Nanobody design against a Group-specific protein from Bacillales

Our target is Group-specific protein from Bacillales, possibly a single domain of it: MLKRVLLHICIFLLFSPNTMAQTQEIQIFDINQDMVIKHLPISTDIQQEVEYILKGINGVYVKYNPIPNTGLMIRIPLEPTIMVRTQWFDDLVDEVTLIFTDHESPYLMVFDDENKPYFLTFKGDTIKLLTLLNFY

Our starting nanobody, numbered sequentially rather than by an antibody scheme, is: QVQLQESGGGLVQPGGSLRLSCAASGSSIRGYYMGWYRQAPGKQRELVAAISDAGGTAYADSVKGRFTISRDNAKNTVYLQMNSLKPEDTAVYYCTALRVARGEVYWGQGTQVTVSS

Modelled complex:
């Protein structure tokens, strides 16, 4: 049990075999398979849609286990960084992770300048973002 | 899991209208992002319209203002209202269903739309 937990933490920390390429790439992580299943280049259109989503932040994701056992995560680097100012989070963000599960609306994760994670809810539809990511 | 059957295609004159239907079976479309693709002869499939499980929509630039996607979850059906049809809209139209959290994409068999004088 402890060896499996440590192995998952090490794999998570070693997701960046090429740091420069990863900071400029969108990664789609399948939680069920515990692996990145797709890489995409960043784009201005995707960054603008993510900024729209960030402006829609409307609360904190309140479940005590915010990383689900099943689902999909989409890690989107932001260049340039985006200032997010809400009552729940007030900092520059250099990436956003969107989290999709079967049982609820998607939510997101961001890090503050101390690399502390915050899980936040948002208003707004992800349909345009998913179209830009070629999910269809 | 989900099976999709399109209907409503046919021959129509330029400027005319058609309404495509996509009936789903085997599973509810609730929780799926639904879409329409088209493929003209010798061309790659292209997205026409998409609709989220919450009702948000996206359209290809070539059809904005002319086509409307909608869904009726109670009838397990997705629609594409196509107005002001042009010869360039001639294609086989495919319904799609995407379950994002599962990475699952399902396709219908397609329905032919022909816009010709």
């Amino acid at each position: 049990m402890l060896k499996r937990v440590l192995l998952h933490i090490c794999i998570f920390l070693l997701f960046s075999p090429n740091t420069m390429a990863q900071t400029q790439e969108i990664q789609i992580f399948d939680i069920n398979q515990d692996m990145v299943i797709k890489h995409l280049p960043i784009s201005t259109d995707i960054q603008q849609e993510v900024e729209y989503i960030l402006k829609g932040i409307n609360g904190v994701y309140v479940k005590y286990n915010p990383i689900p056992n099943t689902g999909l995560m989409i890690r989107i680097p932001l260049e340039p960084t985006i200032m997010v100012r809400t009552q729940w989070f007030d900092d520059l963000v250099d990436e956003v992770t969107l989290i999709f599960t079967d049982h609820e609306s998607p939510y997101l994760m961001v890090f503050d300048d101390e690399n502390k994670p915050y899980f936040l809810t948002f208003k707004g539809d992800t349909i345009k973002l998913l179209t830009l990511l070629n999910f269809y | 899991q989900v099976q999709l059957q399109e209907s409503g295609g046919g021959l129509v004159q330029p400027g005319g209208s058609l309404r495509l239907s996509c009936a789903a079976s085997g599973s509810s479309i609730r929780g799926y992002y639904m879409g329409w693709y088209r493929q003209a002869p010798g061309k790659q499939r292209e997205l026409v319209a998409a609709i989220s499980d919450a009702g948000g929509t996206a359209y290809a630039d070539s059809v904005k203002g002319r086509f409307t996607i909608s869904r009726d979850n109670a009838k397990n059906t997705v629609y594409l209202q196509m107005n002001s049809l042009k010869p360039e809209d001639t294609a086989v139209y495919y319904c799609t269903a995407l379950r994002v959290a599962r990475g699952e994409v399902y396709w219908g068999q397609g329905t032919q739309v022909t816009v010709s004088s």

Every structure and binding effect we discuss is a computed prediction, and none has been measured.

We begin with L98V, in the binder's CDR3 loop. Predicted affinity for the target is maintained. Leu98 rests against the target's Phe135 and Tyr136, and the shorter valine reaches both, so the full length of leucine seems unnecessary. The starting design remains the current lead.

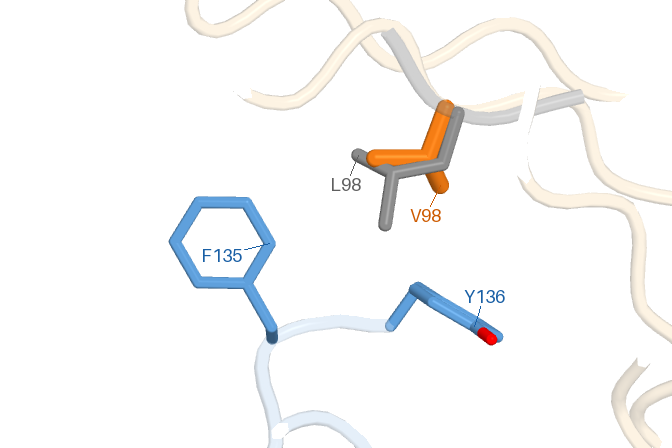
L98V beside target Phe135 and Tyr136, with the old side chain in gray, the new one in orange and target residues in blue. Only one of the repeated predictions is pictured each time, with dashes for its possible hydrogen bonds; the text counts only contacts that most of the models share.

Introduced at the same position, L98K gives a predicted affinity that is conserved. Lysine still lies against both target rings, presumably using its hydrocarbon stem, and adds a hydrogen bond to the backbone of Phe135. Other contacts come and go without a net benefit, and we keep leucine.

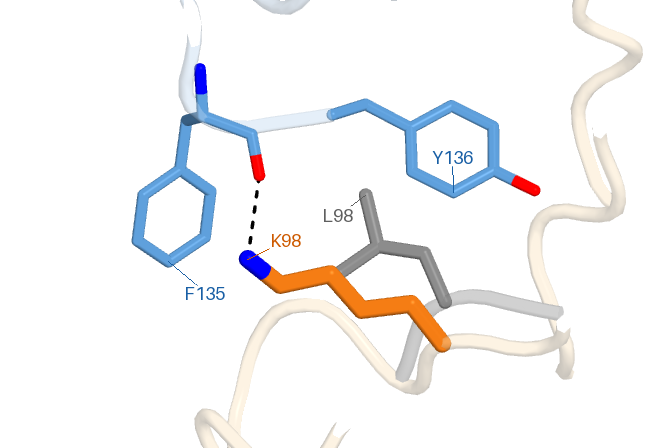
L98K with target Phe135 and Tyr136.

If we apply A101P to CDR3, binding is expected to go down. Proline touches the same target residues as alanine, Phe100, Thr101 and Asp102, but the binder's neighboring Arg102 stops packing against Asp102. Proline restricts the backbone, which may make the loop fit less comfortably.

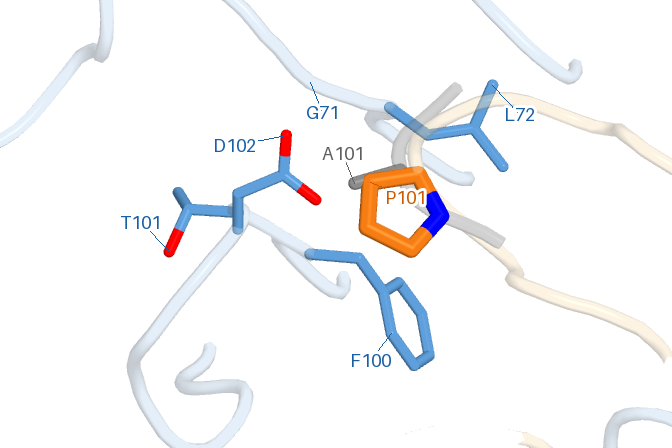
A101P with target Gly71, Leu72, Phe100, Thr101 and Asp102.

Next comes R102K, and predicted affinity holds steady. The binder's Arg102 both packs against the target's Asp102 and forms a salt bridge with it. Lysine keeps only the salt bridge, which suggests that either positive side chain will serve. Arginine stays.

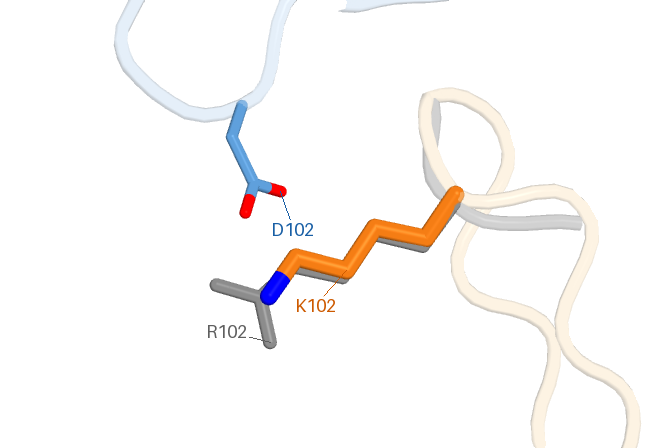
R102K with target Asp102.

Placed in CDR2, I51K gives a modelled affinity that is compromised. Ile51 only grazes the target's Ile127, and lysine makes no lasting contact. Yet the binder's Tyr37 loses its hydrogen bond to the backbone of target Tyr136, and its Leu47 and Ala50 lose their packing on that residue. Isoleucine here usually points into the nanobody's core, so a charge may disturb the support beneath the binding surface.

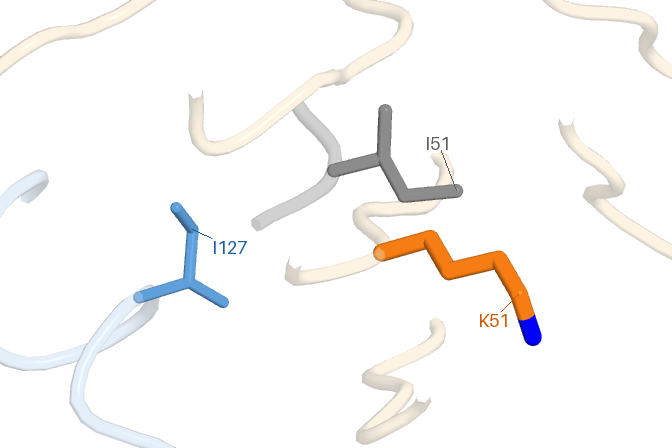
I51K with target Ile127.

If V100E is applied to CDR3, binding is predicted to fall sharply. The binder's Val100 sits against the target's Phe100 and Leu130, both hydrophobic. With glutamate, no reliable bound arrangement emerges, so we cannot read new contacts. A likely explanation is the cost of pulling a charge out of water and into a greasy patch.

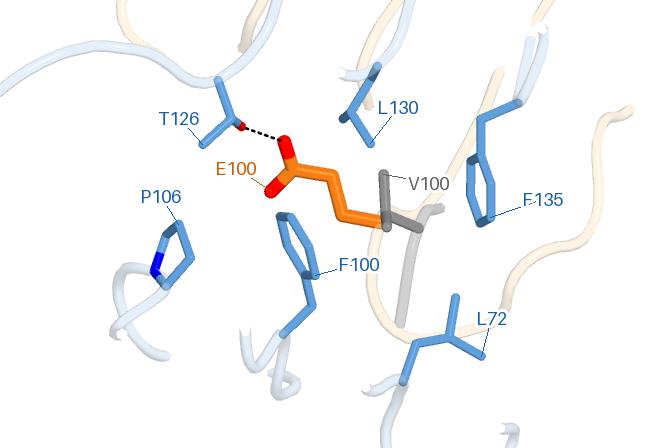
V100E with target Leu72, Phe100, Leu130 and Phe135 among the surrounding residues.

Now take R99Y, also in CDR3. Predicted affinity improves. Arg99 forms a salt bridge with the target's Asp102, and tyrosine replaces that with a hydrogen bond while still packing against it. The binder also gains a backbone hydrogen bond from Tyr33 to target Tyr136 and a contact from Thr96 to the same residue, though its Leu47 leaves Tyr136 and its Ala101 leaves Asp102. With the binder's Arg102 already pairing with that aspartate, a second positive charge may be dispensable. This variant becomes the current lead, and we carry R99Y forward.

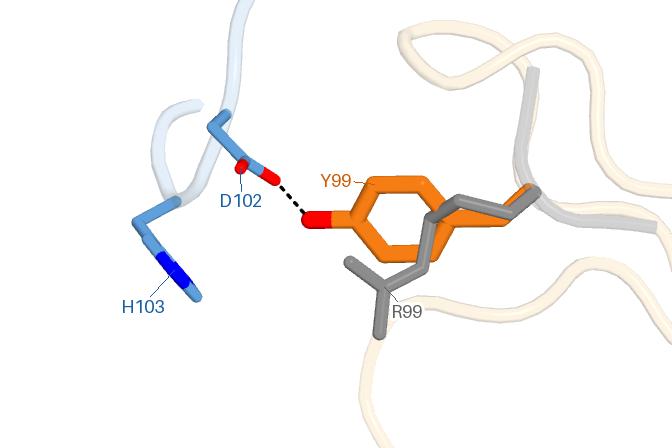
R99Y with target Asp102 and His103.

Added to that lead, A58Q gives a predicted affinity that is weaker. Ala58, in CDR2, touches the target's Lys128, and glutamine extends to Ile127 and Thr131 as well. However, the binder's newly gained Tyr33 and Thr96 links to Tyr136 disappear. The longer side chain may nudge the partners out of register, so touching more residues need not mean fitting better.

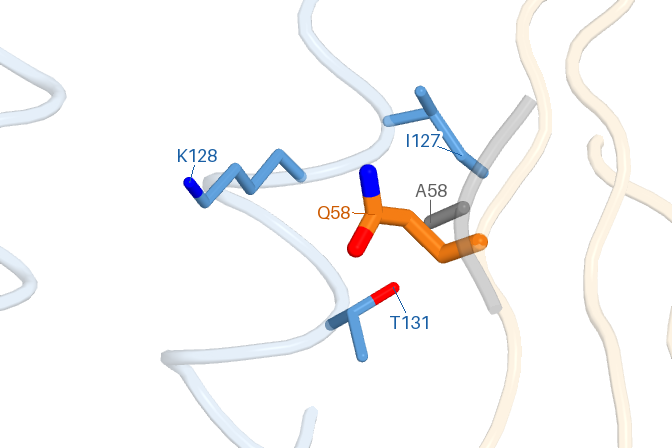
A58Q with target Ile127, Lys128 and Thr131.

If we make A54S in CDR2, binding is expected to stay flat. Alanine only brushes the target's Asp125, whereas serine forms a hydrogen bond with it, and the binder's Thr96 loses contact with Tyr136. The new bond may simply replace one to water. We keep alanine.

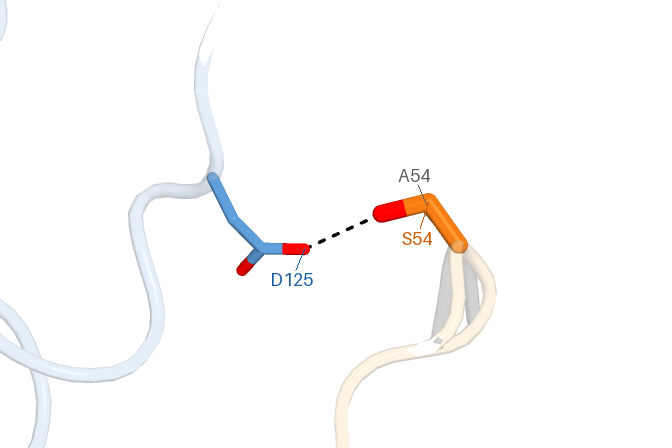
A54S with target Asp125.

We turn to G56A, in the same loop. Predicted affinity worsens. Gly56 hydrogen bonds through its backbone to the target's Asp125, while alanine merely leans against that residue. The binder's Tyr33 backbone bond and Thr96 contact with Tyr136 go too. Glycine may allow a close approach, or a backbone turn, that even a methyl group hinders.

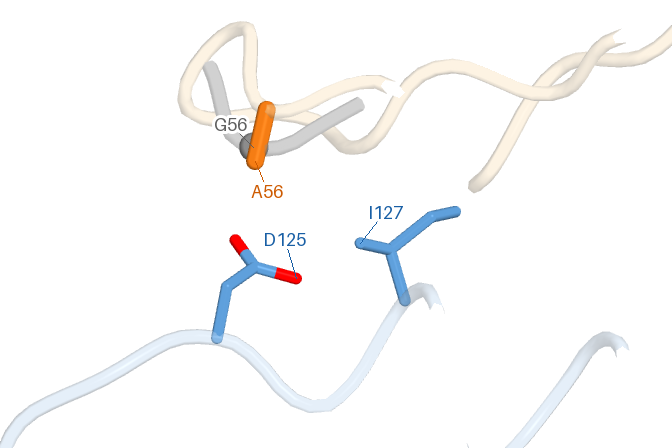
G56A with target Asp125 and Ile127.

Introduced into CDR2, S52T gives a computed affinity that is severely compromised. Ser52 hydrogen bonds to the target's Asp125 and packs against Ile127. Threonine retains the packing but loses the bond, despite having a hydroxyl of its own. The binder's Gly56 also lets go of Asp125, and its Leu47 of Thr131, among other shifts. There appears to be too little room for the extra methyl group.

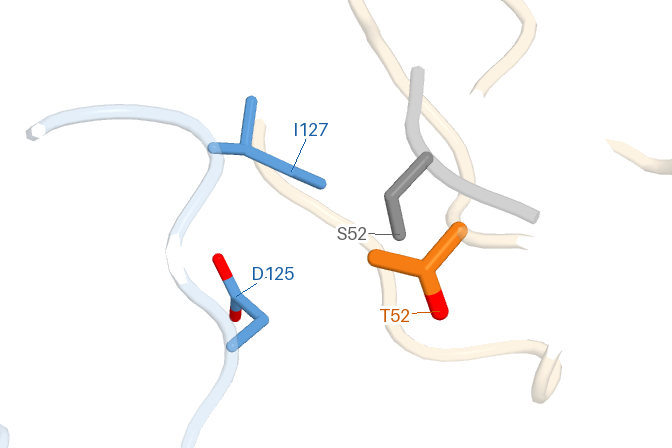
S52T with target Asp125 and Ile127.

If G56R is applied, binding is predicted to drop steeply. We might expect arginine to pair with the target's Asp125, but it only skims Gly124, Asp125 and Ile127. The binder's bonds to Asp125 from both position 56 and Ser52 are lost, as is the Val100 contact with target Phe135. Together with the alanine variant, this suggests that the loop needs glycine's compactness or flexibility.

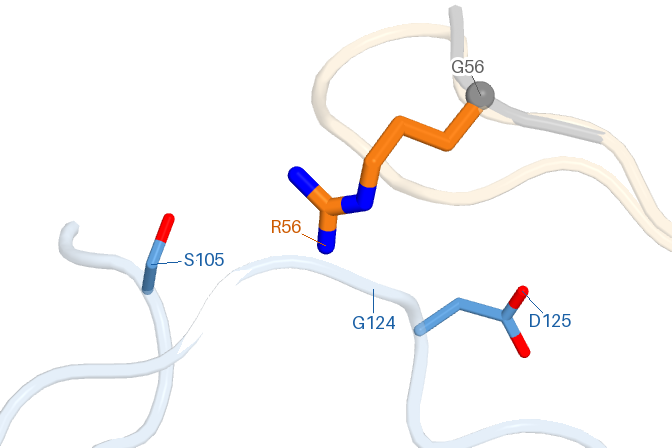
G56R with target Ser105, Gly124 and Asp125, with the old binder laid onto the new pose.

Moving to CDR1, we have Y33W. Predicted affinity is much worse. Tyr33 hydrogen bonds to the target's Thr126, packs against Ile127 and Leu130, and has that backbone bond to Tyr136. Tryptophan holds on only to Ile127. The binder's Val100 also loses Leu130, although its Val105 picks up Tyr136. The double ring is probably too bulky for this spot.

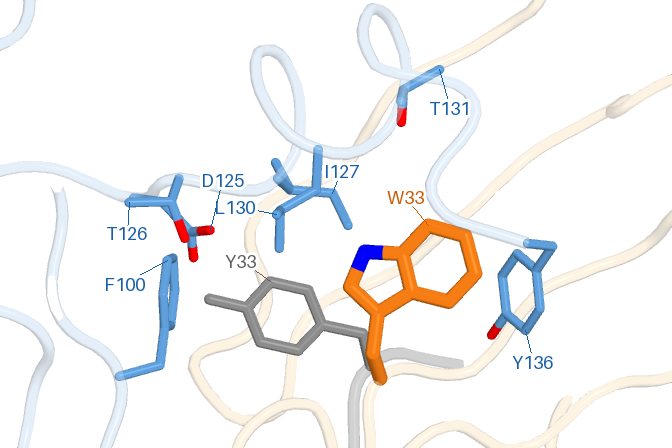
Y33W with target Thr126, Ile127, Leu130 and Tyr136 among the surrounding residues.

At the same position, Y33R gives a predicted affinity that is greatly reduced. No trustworthy complex is found to compare with tyrosine's contacts. We can infer that a flexible, charged side chain is a poor substitute for a flat ring against the target's Ile127 and Leu130.

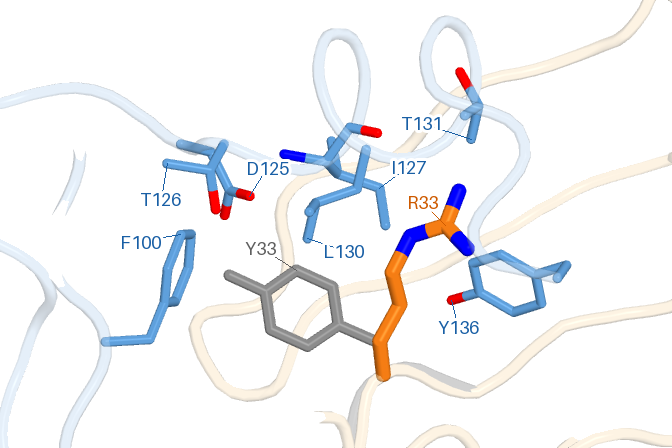
Y33R laid onto the earlier design's pose, with target residues including Thr126, Ile127 and Leu130.

If we apply S52M in CDR2, binding is expected to go far down. Here too, the bound arrangement is too uncertain to interpret. Methionine is longer than serine and lacks the hydroxyl that engages the target's Asp125. Like threonine, it points to a site that needs a very small hydrogen bond donor.

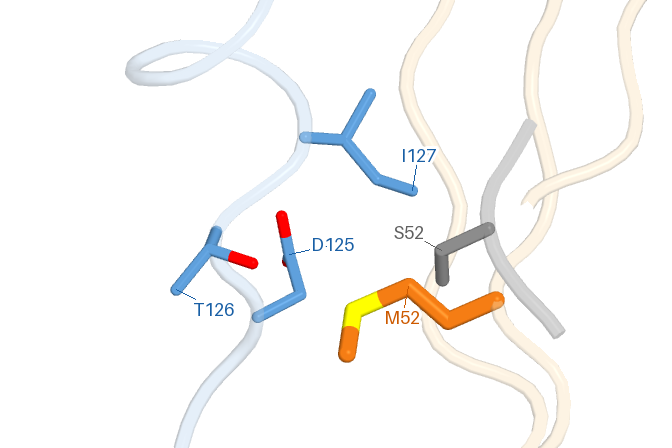
S52M with target Asp125, Thr126 and Ile127.

Consider Y33F, back in CDR1. Predicted affinity is about the same. Phenylalanine gives up the hydrogen bonds to target Thr126 and Tyr136 but keeps the packing on Ile127 and Leu130. The binder's Val105 gains contact with Tyr136 as its Thr96 and Leu98 lose it. Across the mutations at position 33, a single aromatic ring seems to matter more than the hydroxyl. The current lead keeps tyrosine.

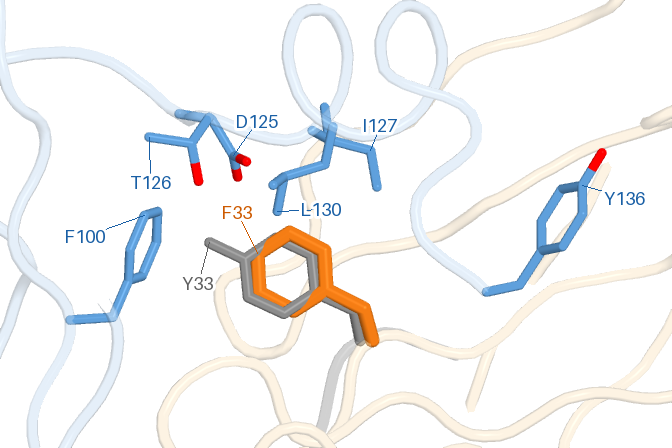
Y33F with target Thr126, Ile127, Leu130 and Tyr136 among the surrounding residues.

Introduced into CDR3, G103N gives a predicted affinity that is improved. Gly103 has no stable contact with the target, whereas asparagine reaches its Leu72. The binder's Leu47 returns to target Tyr136, while Tyr33 loses its backbone bond there and Tyr99 stops packing on Asp102. The benefit may come from the added contact or from a less floppy loop, and we cannot separate the two. This variant, R99Y/G103N, becomes the current lead.

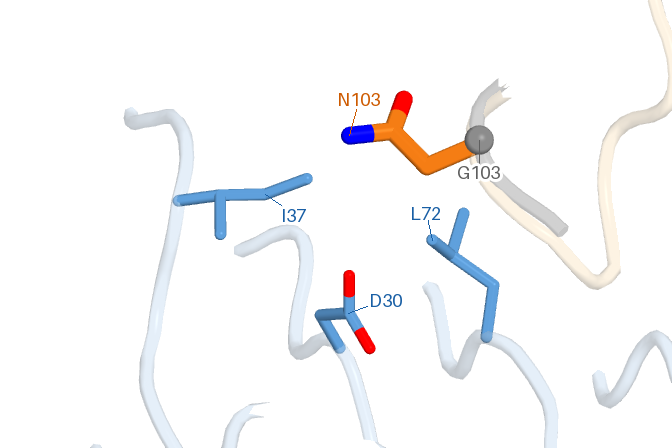
G103N with target Asp30, Ile37 and Leu72.

If D53N is applied to CDR2 of that lead, binding is predicted to go down. Neither aspartate nor asparagine makes a sustained contact with the target, yet the binder's Asn103 loses its hold on Leu72. The contacts do not explain how that change arises, and we retain aspartate.

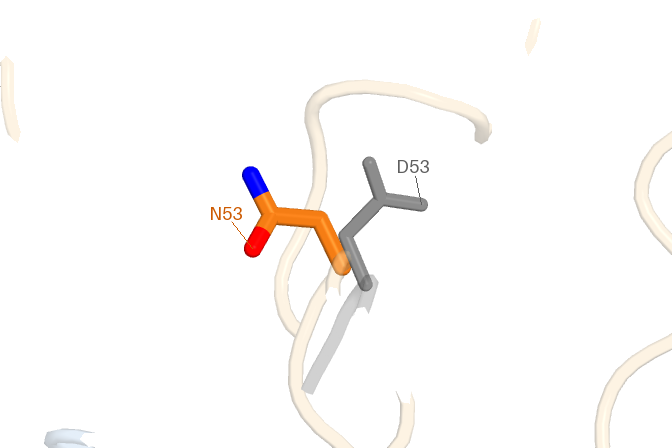
D53N, with no target residue close enough to be drawn.

That leaves R99Y/G103N as the best design overall. It is predicted to bind better than the starting nanobody, with moderate confidence in the modelled interface, and its sequence is: QVQLQESGGGLVQPGGSLRLSCAASGSSIRGYYMGWYRQAPGKQRELVAAISDAGGTAYADSVKGRFTISRDNAKNTVYLQMNSLKPEDTAVYYCTALYVARNEVYWGQGTQVTVSS

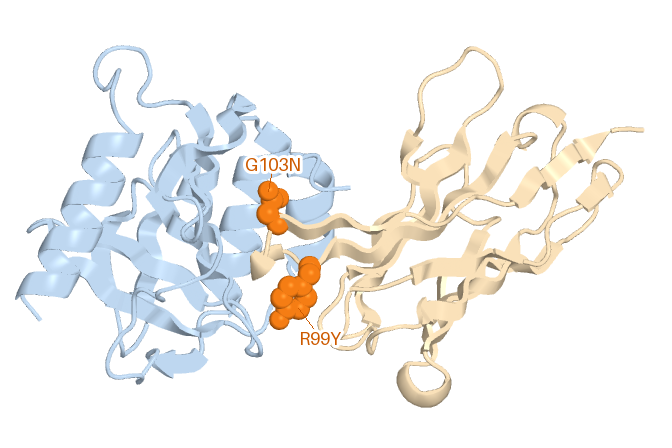
The whole final complex, with the target in pale blue, the binder in pale orange and the side chains changed by R99Y/G103N as orange spheres.

So what does this target want from a binder? The predictions favor nonpolar cover for its Phe100, Ile127 and Leu130, supplied by a single aromatic ring at binder position 33, either tyrosine or phenylalanine, and a small hydrophobic residue such as valine at position 100. At the target's Asp125, they favor a compact CDR2, with Ser52 and the backbone of Gly56 providing hydrogen bonds. The target's terminal Tyr136 is surrounded by the binder's Tyr33, Ala50 and Leu98 and the framework residues Tyr37 and Leu47. Position 98 is forgiving, accepting valine or lysine, while positions 37, 47 and 50 remain untested.

In CDR3, the predictions favor tyrosine over arginine at position 99, with arginine or lysine at 102, both facing the target's Asp102, and asparagine over glycine at 103, beside its Leu72. They argue against enlarging binder positions 52, 56 or 58, against tryptophan at 33, and against the charges tried at 33, 51 and 100. They also favor keeping Ala101 over proline and Asp53 over asparagine. An extra hydrogen bond or contact is not enough by itself, and the mutations predicted to help are those that adjust CDR3 while preserving the hydrophobic packing and the close fit around Asp125.